Designing an antibody Fv against a Sphingomonas DUF6973 protein

A loop tryptophan, flanked by hydrophobic and positively charged side chains, marks the binding site on the target, a DUF6973 domain-containing protein from an unclassified Sphingomonas. None of these binders was made or assayed; all structures and binding effects are predictions.

Target sequence: MTEMENMVRRHPMETYRAWRLAEDSKAAVEERFPREERWNGPGDAYRHLRWNFAMTQSIGKEAAEAYADSHEADGGQPANEREMDLRNNRLGRAMAVDPRFQSLMPDAAAELALRKGWLHGLQR

Starting Fv: VH: QVQLKESGPGILQPSQTLSLTCSFSGFSLSADFVDLSWIRQPSGKGLEWLAHINSYDNKFYNPSLKSRLKISKDTSNNQVFLKITSVDTADTATYYCVQDIPDYWGQGTSVTVSS VL: DIVLTQSPGSLAVSLGQRATISCRASESSSSYVYLFIHWYQQKPGQPPKLLIYRVSKRASGIPDRFSGSGSRTDFTLTINPVEADDVATYYCQQGFDNPWTFGAGTKLEIK

Predicted starting complex, target first:
């Protein structure tokens, strides 16, 4: 049984909210980035941070980490790309519990991180 | 408790290179969401942002001055540096080291470029 | 560059009254820049001190007689009631777009 299948069985509402927020983050990237930047580039970094920020706001940091780690484990990406995604995921969660940022909308948080140069993997 | 302290030459002559050092404590440049900036203020005038550097070694410069500015850091010694080449009297100002988020300012160091 | 236009350049206010300082940001292509307007207080011989960040949030230790508001490109710092310790120059700032920019400042004096 995959880690995601276990999560669906144990916590169906949190899993649904995490999935919805992943779809919202994909839509935000499609709206903001040209196609060539949406994977392994600035848009991918933006999407991972935004998703983890929004998940932390909705279901808490620990649940958000579990869903994000499970997604990366199931994704089949090269190890270096997975490492960058895990770093941006962690930054999104850290930003969402920081009093300076925790009240931001997810898009504002992700745009700020992009403008501040906090996102990993932008040097492609 | 966050502390920042600027040091510099005090007085220099036109065409020289201004070298500034910010020594700090109470935070690490390896921490998330930490930017360290240089901002200057000529006497009796407004504030001008010069540059900042973050924990990921990304560097950002004021475009109007970019060709003359170099920011760098020494994370293990808790220092950030700024160099300004080819100074003139317009570079006379108080120079501040600023930790953005939370926002802490050093006391400033006065620099005079004598003509 | 985002230009921040403060008004007035100076004002004199009686103790206990309200002071209102305006900051107008030039148009930007990014809708998020206007969420990151900050206000600073600077007394002579001292560095600036953060009062308000992100338009309306008071920095730690700032009394609630300081408040910030704004929408779109127009922002306001309000000091009510004004106390003697408030004699200073006040700056608005945006720290979102490079270069970060400041308003020209507003000097507050007591009548």
């Amino acid at each position: 049984m995959t880690e995601m299948e276990n999560m669906v069985r144990r916590h169906p509402m949190e899993t649904y909210r995490a999935w919805r927020l992943a779809e919202d983050s994909k839509a935000a990237v499609e709206e903001r980035f040209p196609r060539e930047e949406r994977w392994n580039g600035p848009g991918d970094a933006y999407r991972h941070l935004r998703w983890n920020f929004a998940m932390t706001q909705s279901i808490g940091k620990e649940a958000a980490e579990a869903y994000a780690d499970s997604h990366e484990a199931d994704g089949g990406q090269p190890a270096n790309e997975r490492e960058m995604d895990l770093r941006n995921n962690r930054l999104g969660r850290a930003m969402a519990v920081d009093p300076r940022f925790q009240s931001l909308m997810p898009d504002a948080a992700a745009e700020l991180a992009l403008r501040k140069g906090w996102l990993h993997g932008l040097q492609r | 408790q966050v502390q920042l302290k600027e040091s510099g030459p005090g007085i220099l002559q036109p065409s020289q290179t201004l070298s500034l050092t910010c020594s700090f404590s109470g935070f690490s440049l390896s921490a998330d969401f930490v930017d360290l900036s240089w901002i200057r203020q000529p006497s009796g005038k407004g504030l001008e942002w010069l540059a900042h550097i973050n924990s990921y070694d990304n560097k950002f410069y004021n475009p109007s001055l970019k060709s003359r500015l170099k920011i760098s850091k020494d994370t293990s010694n808790n220092q950030v540096f700024l160099k300004i080449t080819s100074v003139d009297t317009a570079d006379t100002a108080t120079y501040y080291c600023v930790q953005d988020i939370p926002d802490y300012w050093g006391q400033g160091t006065s620099v005079t470029v004598s003509s | 560059d985002i230009v921040l236009t403060q008004s007035p350049g100076s004002l004199a206010v009686s103790l206990g009254q309200r002071a209102t300082i305006s900051c107008r940001a030039s148009e930007s292509s990014s809708s998020y820049v206007y969420l990151f307007i900050h206000w600073y207080q600077q007394k002579p011989g001292q560095p600036p001190k953060l009062l308000i960040y992100r338009v309306s949030k008071r920095a730690s230790g700032i009394p609630d007689r300081f408040s910030g508001s704004g929408s779109r490109t127009d922002f306001t710092l309000t000091i009510n009631p004004v106390e003697a310790d408030d004699v200073a120059t006040y700056y608005c700032q945006q720290g979102f777009d490079n270069p970060w920019t400041f308003g020209a400042g507003t000097k507050l004096e007591i009548k």

Binder residues carry H: or L: for the heavy or light chain, and target residues have no prefix. Numbering is sequential along each chain. Each step modifies the working design, the best so far, beginning with the starting Fv.

Step 1 is H:D100R + L:F36L + L:F96T + L:D97G. H:D100 and L:D97 form salt bridges with K116 and R115 respectively, L:F36 rests on L104 and L112, and L:F96 on E111, L112 and R115. With these changes, predicted affinity falls sharply. The variant cannot be placed reliably on the target. Removing two acids and bringing an arginine toward K116 probably spoils the charge match, though the lost rings may also matter.

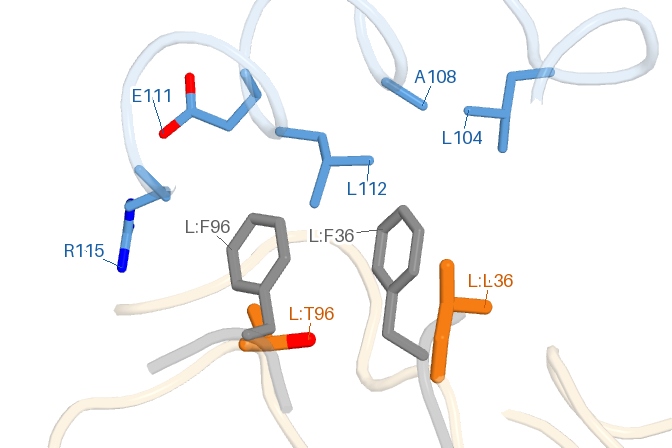
L:F96T and L:F36L near L104, E111, L112 and R115, with the variant overlaid on the earlier pose, old side chains gray, new ones orange and target residues blue. Only one of the repeated predictions is pictured each time, with dashes for its possible hydrogen bonds; the text counts only contacts that most of the models share.

Step 2 is H:D32W + L:R54W. H:D32 pairs with R90 and touches L91, while L:R54 lies against L104 and hydrogen-bonds to S103 and the R100 backbone. For this variant, we expect much weaker binding than the working design's. No dependable binding mode emerges, plausibly because bulky rings cannot reproduce those polar contacts.

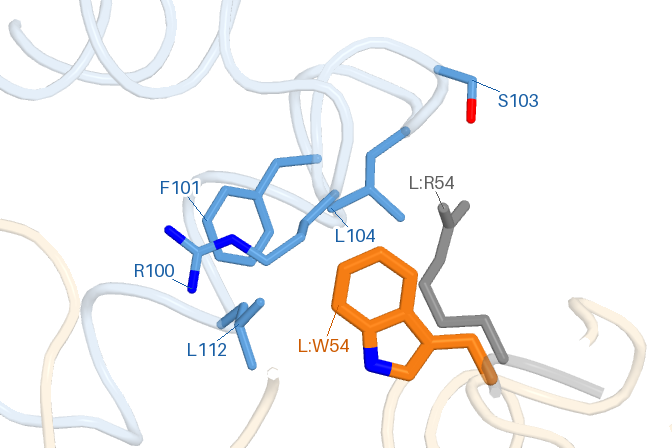
L:R54W beside R100, S103 and L104.

Step 3 is H:F33L + H:D35T + H:I101P + L:Y32S. H:F33 sits among L91, A94, M95, F101 and W118, and H:D35 bonds to K116 and W118. H:I101 touches R100, F101 and W118, its backbone bonding to R100. L:Y32 covers D107, A108 and E111 and hydrogen-bonds to R32. Following these changes, the target is predicted to be bound less well. H:L33 keeps the same neighbors and L:S32 bonds to E111, but H:T35 loses the K116 salt bridge and H:P101 merely leans on R100. Thinner packing overall may be responsible.

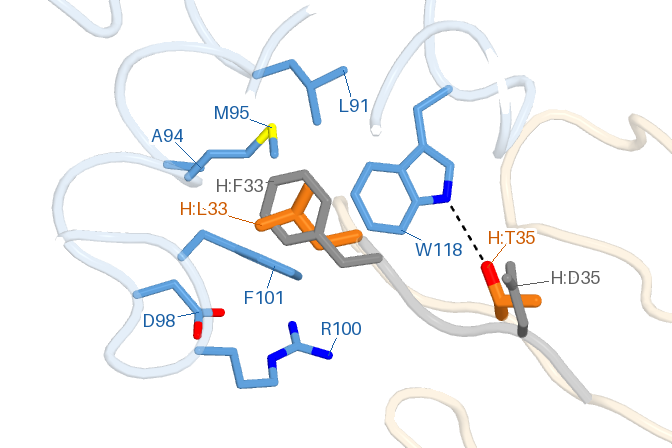
H:F33L and H:D35T with L91, M95, F101 and W118.

Step 4 is H:F60A + L:Y53K. H:F60 lies against K116, and the framework residue L:Y53 grazes P99 and R100. By prediction, this variant should bind far less tightly than the working design. Its placement is uncertain. A lysine near R100 may be repelled, and alanine offers little packing surface.

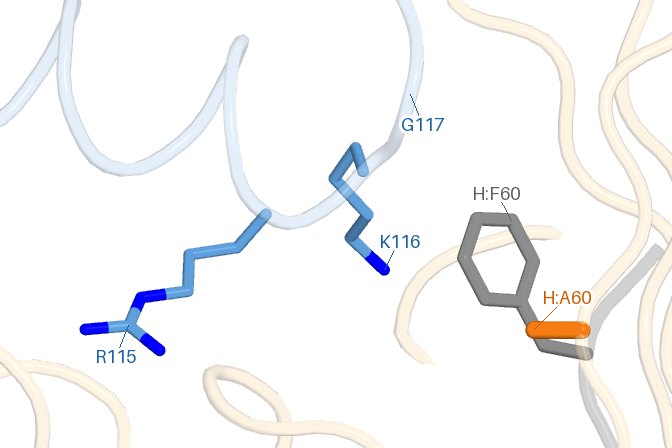
H:F60A near R115, K116 and G117.

Step 5 is H:N58D + L:R54L. H:N58 hydrogen-bonds to the G117 backbone, and L:R54 engages R100, S103 and L104. Within the binder, these changes greatly decrease predicted affinity. No trustworthy complex results. Neither new side chain normally donates a hydrogen bond, which could leave target backbone carbonyls without partners.

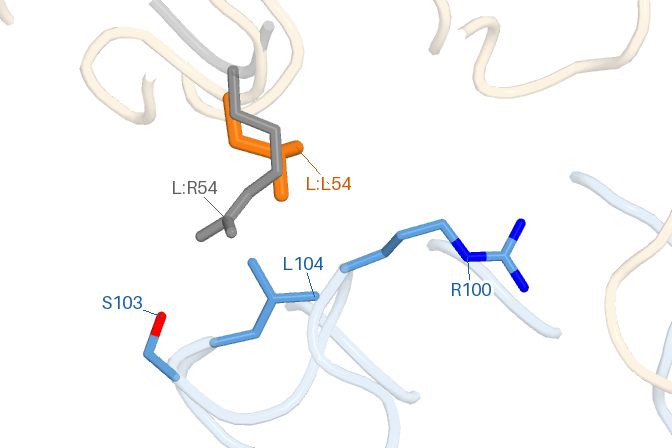
L:R54L with R100, S103 and L104.

Step 6 is H:Y56T + H:F60W + H:I101Y + L:K57Y. H:Y56 contacts W118 and H120, H:F60 meets K116, H:I101 meets R100, F101 and W118, and L:K57 brushes S103. With these changes, predicted affinity stays about where it was, and the starting Fv is kept. H:T56 and H:W60 make little contact, whereas H:Y101 bonds to D98 and rests on R100, and L:Y57 bonds to S103. Gains and losses may cancel.

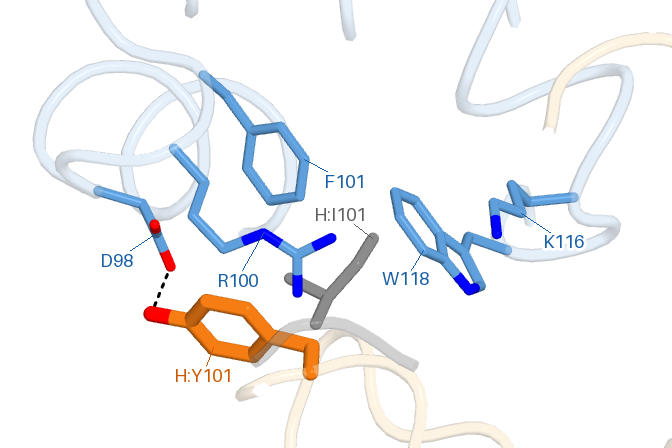
H:I101Y among D98, R100, F101 and W118.

Step 7 is L:S31G + L:Y32W + L:W100Y. L:S31 has no lasting contact, L:Y32 meets R32, D107, A108 and E111, and L:W100 skims K116. For this variant, we expect stronger binding, and it becomes the working design. L:W32 keeps the packing without the R32 bond, L:G31 stays free, and L:Y100 skims R115. Nearby, L:L35 gains A108 and L:F36 trades L104 for R115, while L:R54 loses S103 and L:F96 loses E111. A broader ring and a flexible glycine may seat CDR-L1 better on the helix.

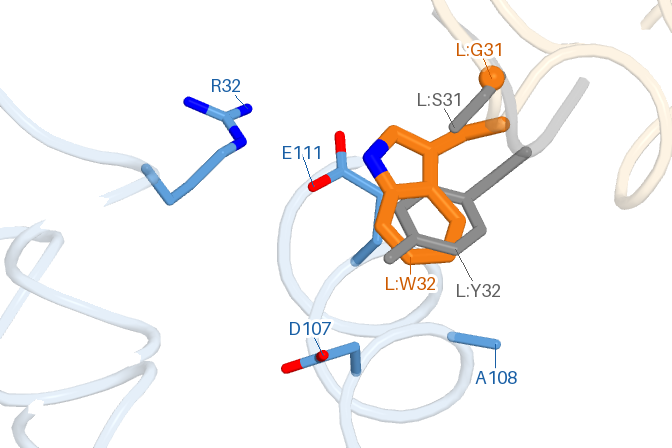
L:Y32W and L:S31G near target residues R32, D107, A108 and E111.

Step 8 is H:I101L + L:N98F. H:I101 now contacts only R100, and L:N98 has no stable partner. Following these changes, the target is predicted to be bound better, so both are carried forward. H:L101 keeps its backbone bond to R100, and L:F98 lightly meets R115 and K116. Among other shifts, L:W32 gains M105, L:F36 returns to L104, and H:D35 exchanges its K116 salt bridge for packing against W118. These contacts do not clearly explain the gain.

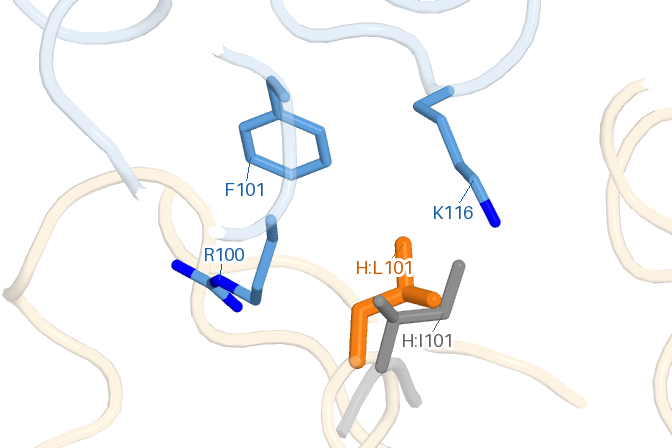
H:I101L beside R100, F101 and K116.

Step 9 is H:F33W + H:N54T + H:Y56T + L:F36V. H:F33 occupies its hydrophobic patch, H:N54 bonds to the K116 and G117 backbone, H:Y56 covers L91, W118 and H120, and L:F36 covers L104 and L112. As modelled, this variant should bind far less tightly than the working design. The binder shifts: H:W33 stays on the patch and both threonines find backbone bonds, but L:V36 loses contact. The new polar contacts apparently cannot replace the lost aromatic packing.

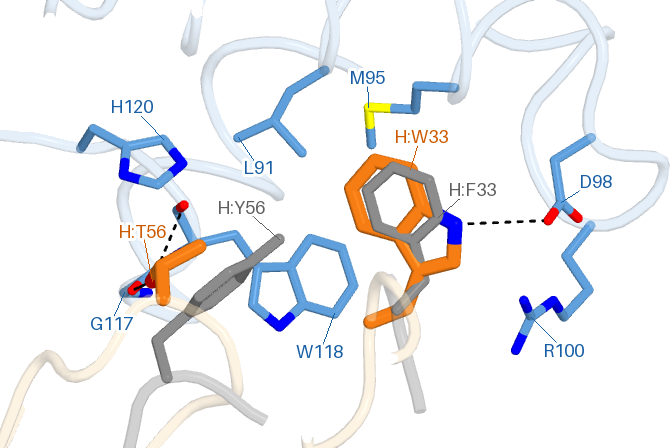
H:F33W and H:Y56T with L91, M95, G117, W118 and H120.

Step 10 is H:D32N + H:D35R + L:F36I + L:G95L. H:D32 meets R90 and L91, H:D35 meets W118, L:F36 meets L104 and L112, and the L:G95 backbone bonds to K116. Within the binder, these changes decrease computed affinity steeply. The variant finds no reliable orientation. Added positive charge probably suits this basic surface poorly, and crowding may contribute.

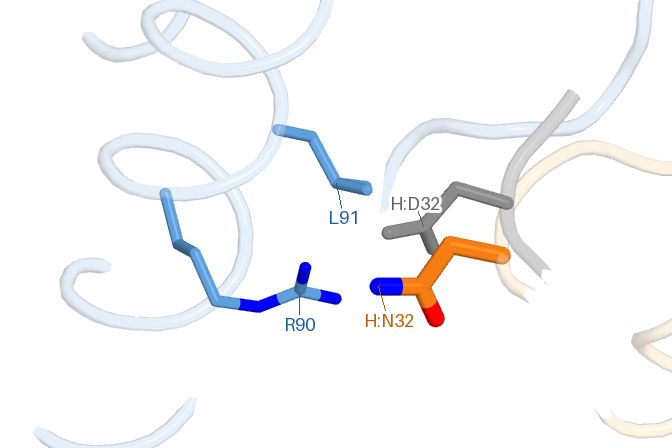
H:D32N near R90 and L91, with the variant overlaid on the earlier pose.

Step 11 is H:D32K + L:F98Y. H:D32 pairs with R90, and L:F98 just reaches R115 and K116. With this pair, predicted affinity falls a long way. The new contacts cannot be assigned confidently. Charge reversal opposite R90 seems a likelier cause than one added hydroxyl, though neither is tried alone.

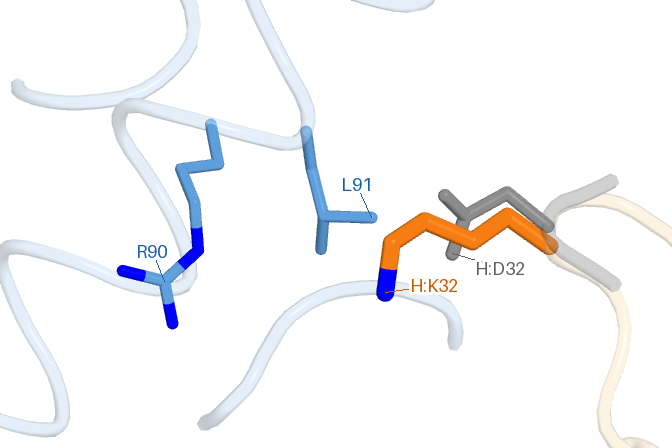
H:D32K beside R90 and L91.

Step 12 is H:F60V + H:P102L. The old residues rest on K116 and R100 respectively. For this variant, we expect weaker binding than the working design's. Neither replacement holds a contact, and H:F33 loses a backbone bond to R100, although H:D35 regains K116. Removing the proline may loosen CDR-H3.

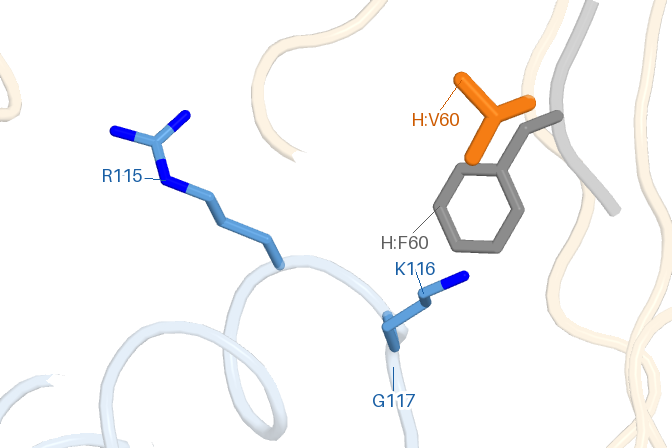
H:F60V near R115, K116 and G117.

Step 13 is H:D100E + L:W32S + L:G95Y. H:D100 and the L:G95 backbone both hold K116, while L:W32 covers M105, D107, A108 and E111. Following these changes, the target is predicted to be bound less well. H:E100 keeps the salt bridge and L:S32 bonds to E111, but L:Y95 replaces the backbone bond with packing and L:R54 loses its R100 bond. Extra bulk around K116 may disturb the fit.

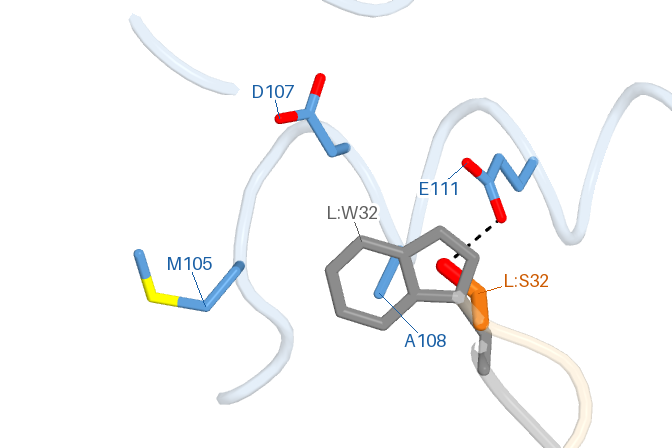
L:W32S with M105, D107, A108 and E111.

Step 14 is H:L36V + H:D103P + L:S30T + L:W32S. Neither heavy-chain residue has a persistent contact, L:S30 grazes E111 and R115, and L:W32 covers M105, D107, A108 and E111. By prediction, this variant should bind more tightly, and it becomes the working design. L:T30 bonds to and rests against R115, the other three stay clear of the target, and H:L101 gains K116 and W118. H:D32, H:F60 and L:F36 each lose some packing. The hold on R115 or a reshaped CDR-H3 may explain the gain, and L:W32 appears dispensable in this setting.

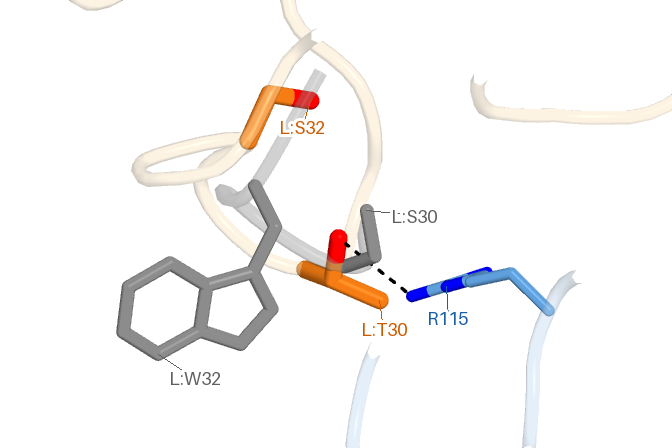
L:W32S and L:S30T near R115, with the old binder overlaid on the new pose.

The step 14 design is the best overall, with far stronger predicted binding than the start. It carries H:L36V + H:I101L + H:D103P + L:S30T + L:S31G + L:Y32S + L:N98F + L:W100Y.

Final Fv: VH: QVQLKESGPGILQPSQTLSLTCSFSGFSLSADFVDVSWIRQPSGKGLEWLAHINSYDNKFYNPSLKSRLKISKDTSNNQVFLKITSVDTADTATYYCVQDLPPYWGQGTSVTVSS VL: DIVLTQSPGSLAVSLGQRATISCRASESSTGSVYLFIHWYQQKPGQPPKLLIYRVSKRASGIPDRFSGSGSRTDFTLTINPVEADDVATYYCQQGFDFPYTFGAGTKLEIK

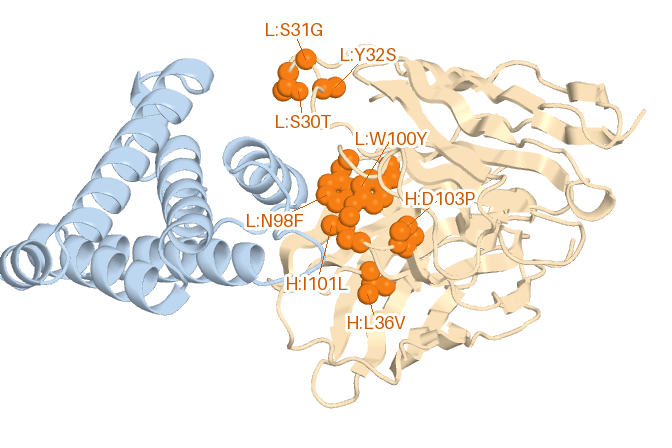
The final complex, with the target pale blue, the binder pale orange and side chains that differ from the start as orange spheres.

Because changes come in groups, the role of any one position remains an inference. The predictions favor acids facing the target's basic residues: H:D32 at R90, H:D100 at K116 and L:D97 at R115. They favor hydrophobic cover around W118 from H:F33, H:Y56 and H:L101, with aromatic rings at L:F36 and L:F96 along the neighboring helix. Hydrogen bonds complete the interface, from H:D35 to W118, from L:T30 to R115, from L:Y100 and the backbone of the small L:G95 to K116, and from H:N54, H:N58 and L:R54 to the target backbone. They disfavor combinations that add positive charge near R90, R100 or K116, make L:R54 hydrophobic, shrink L:F36 to an aliphatic side chain, or put bulk at L:G95.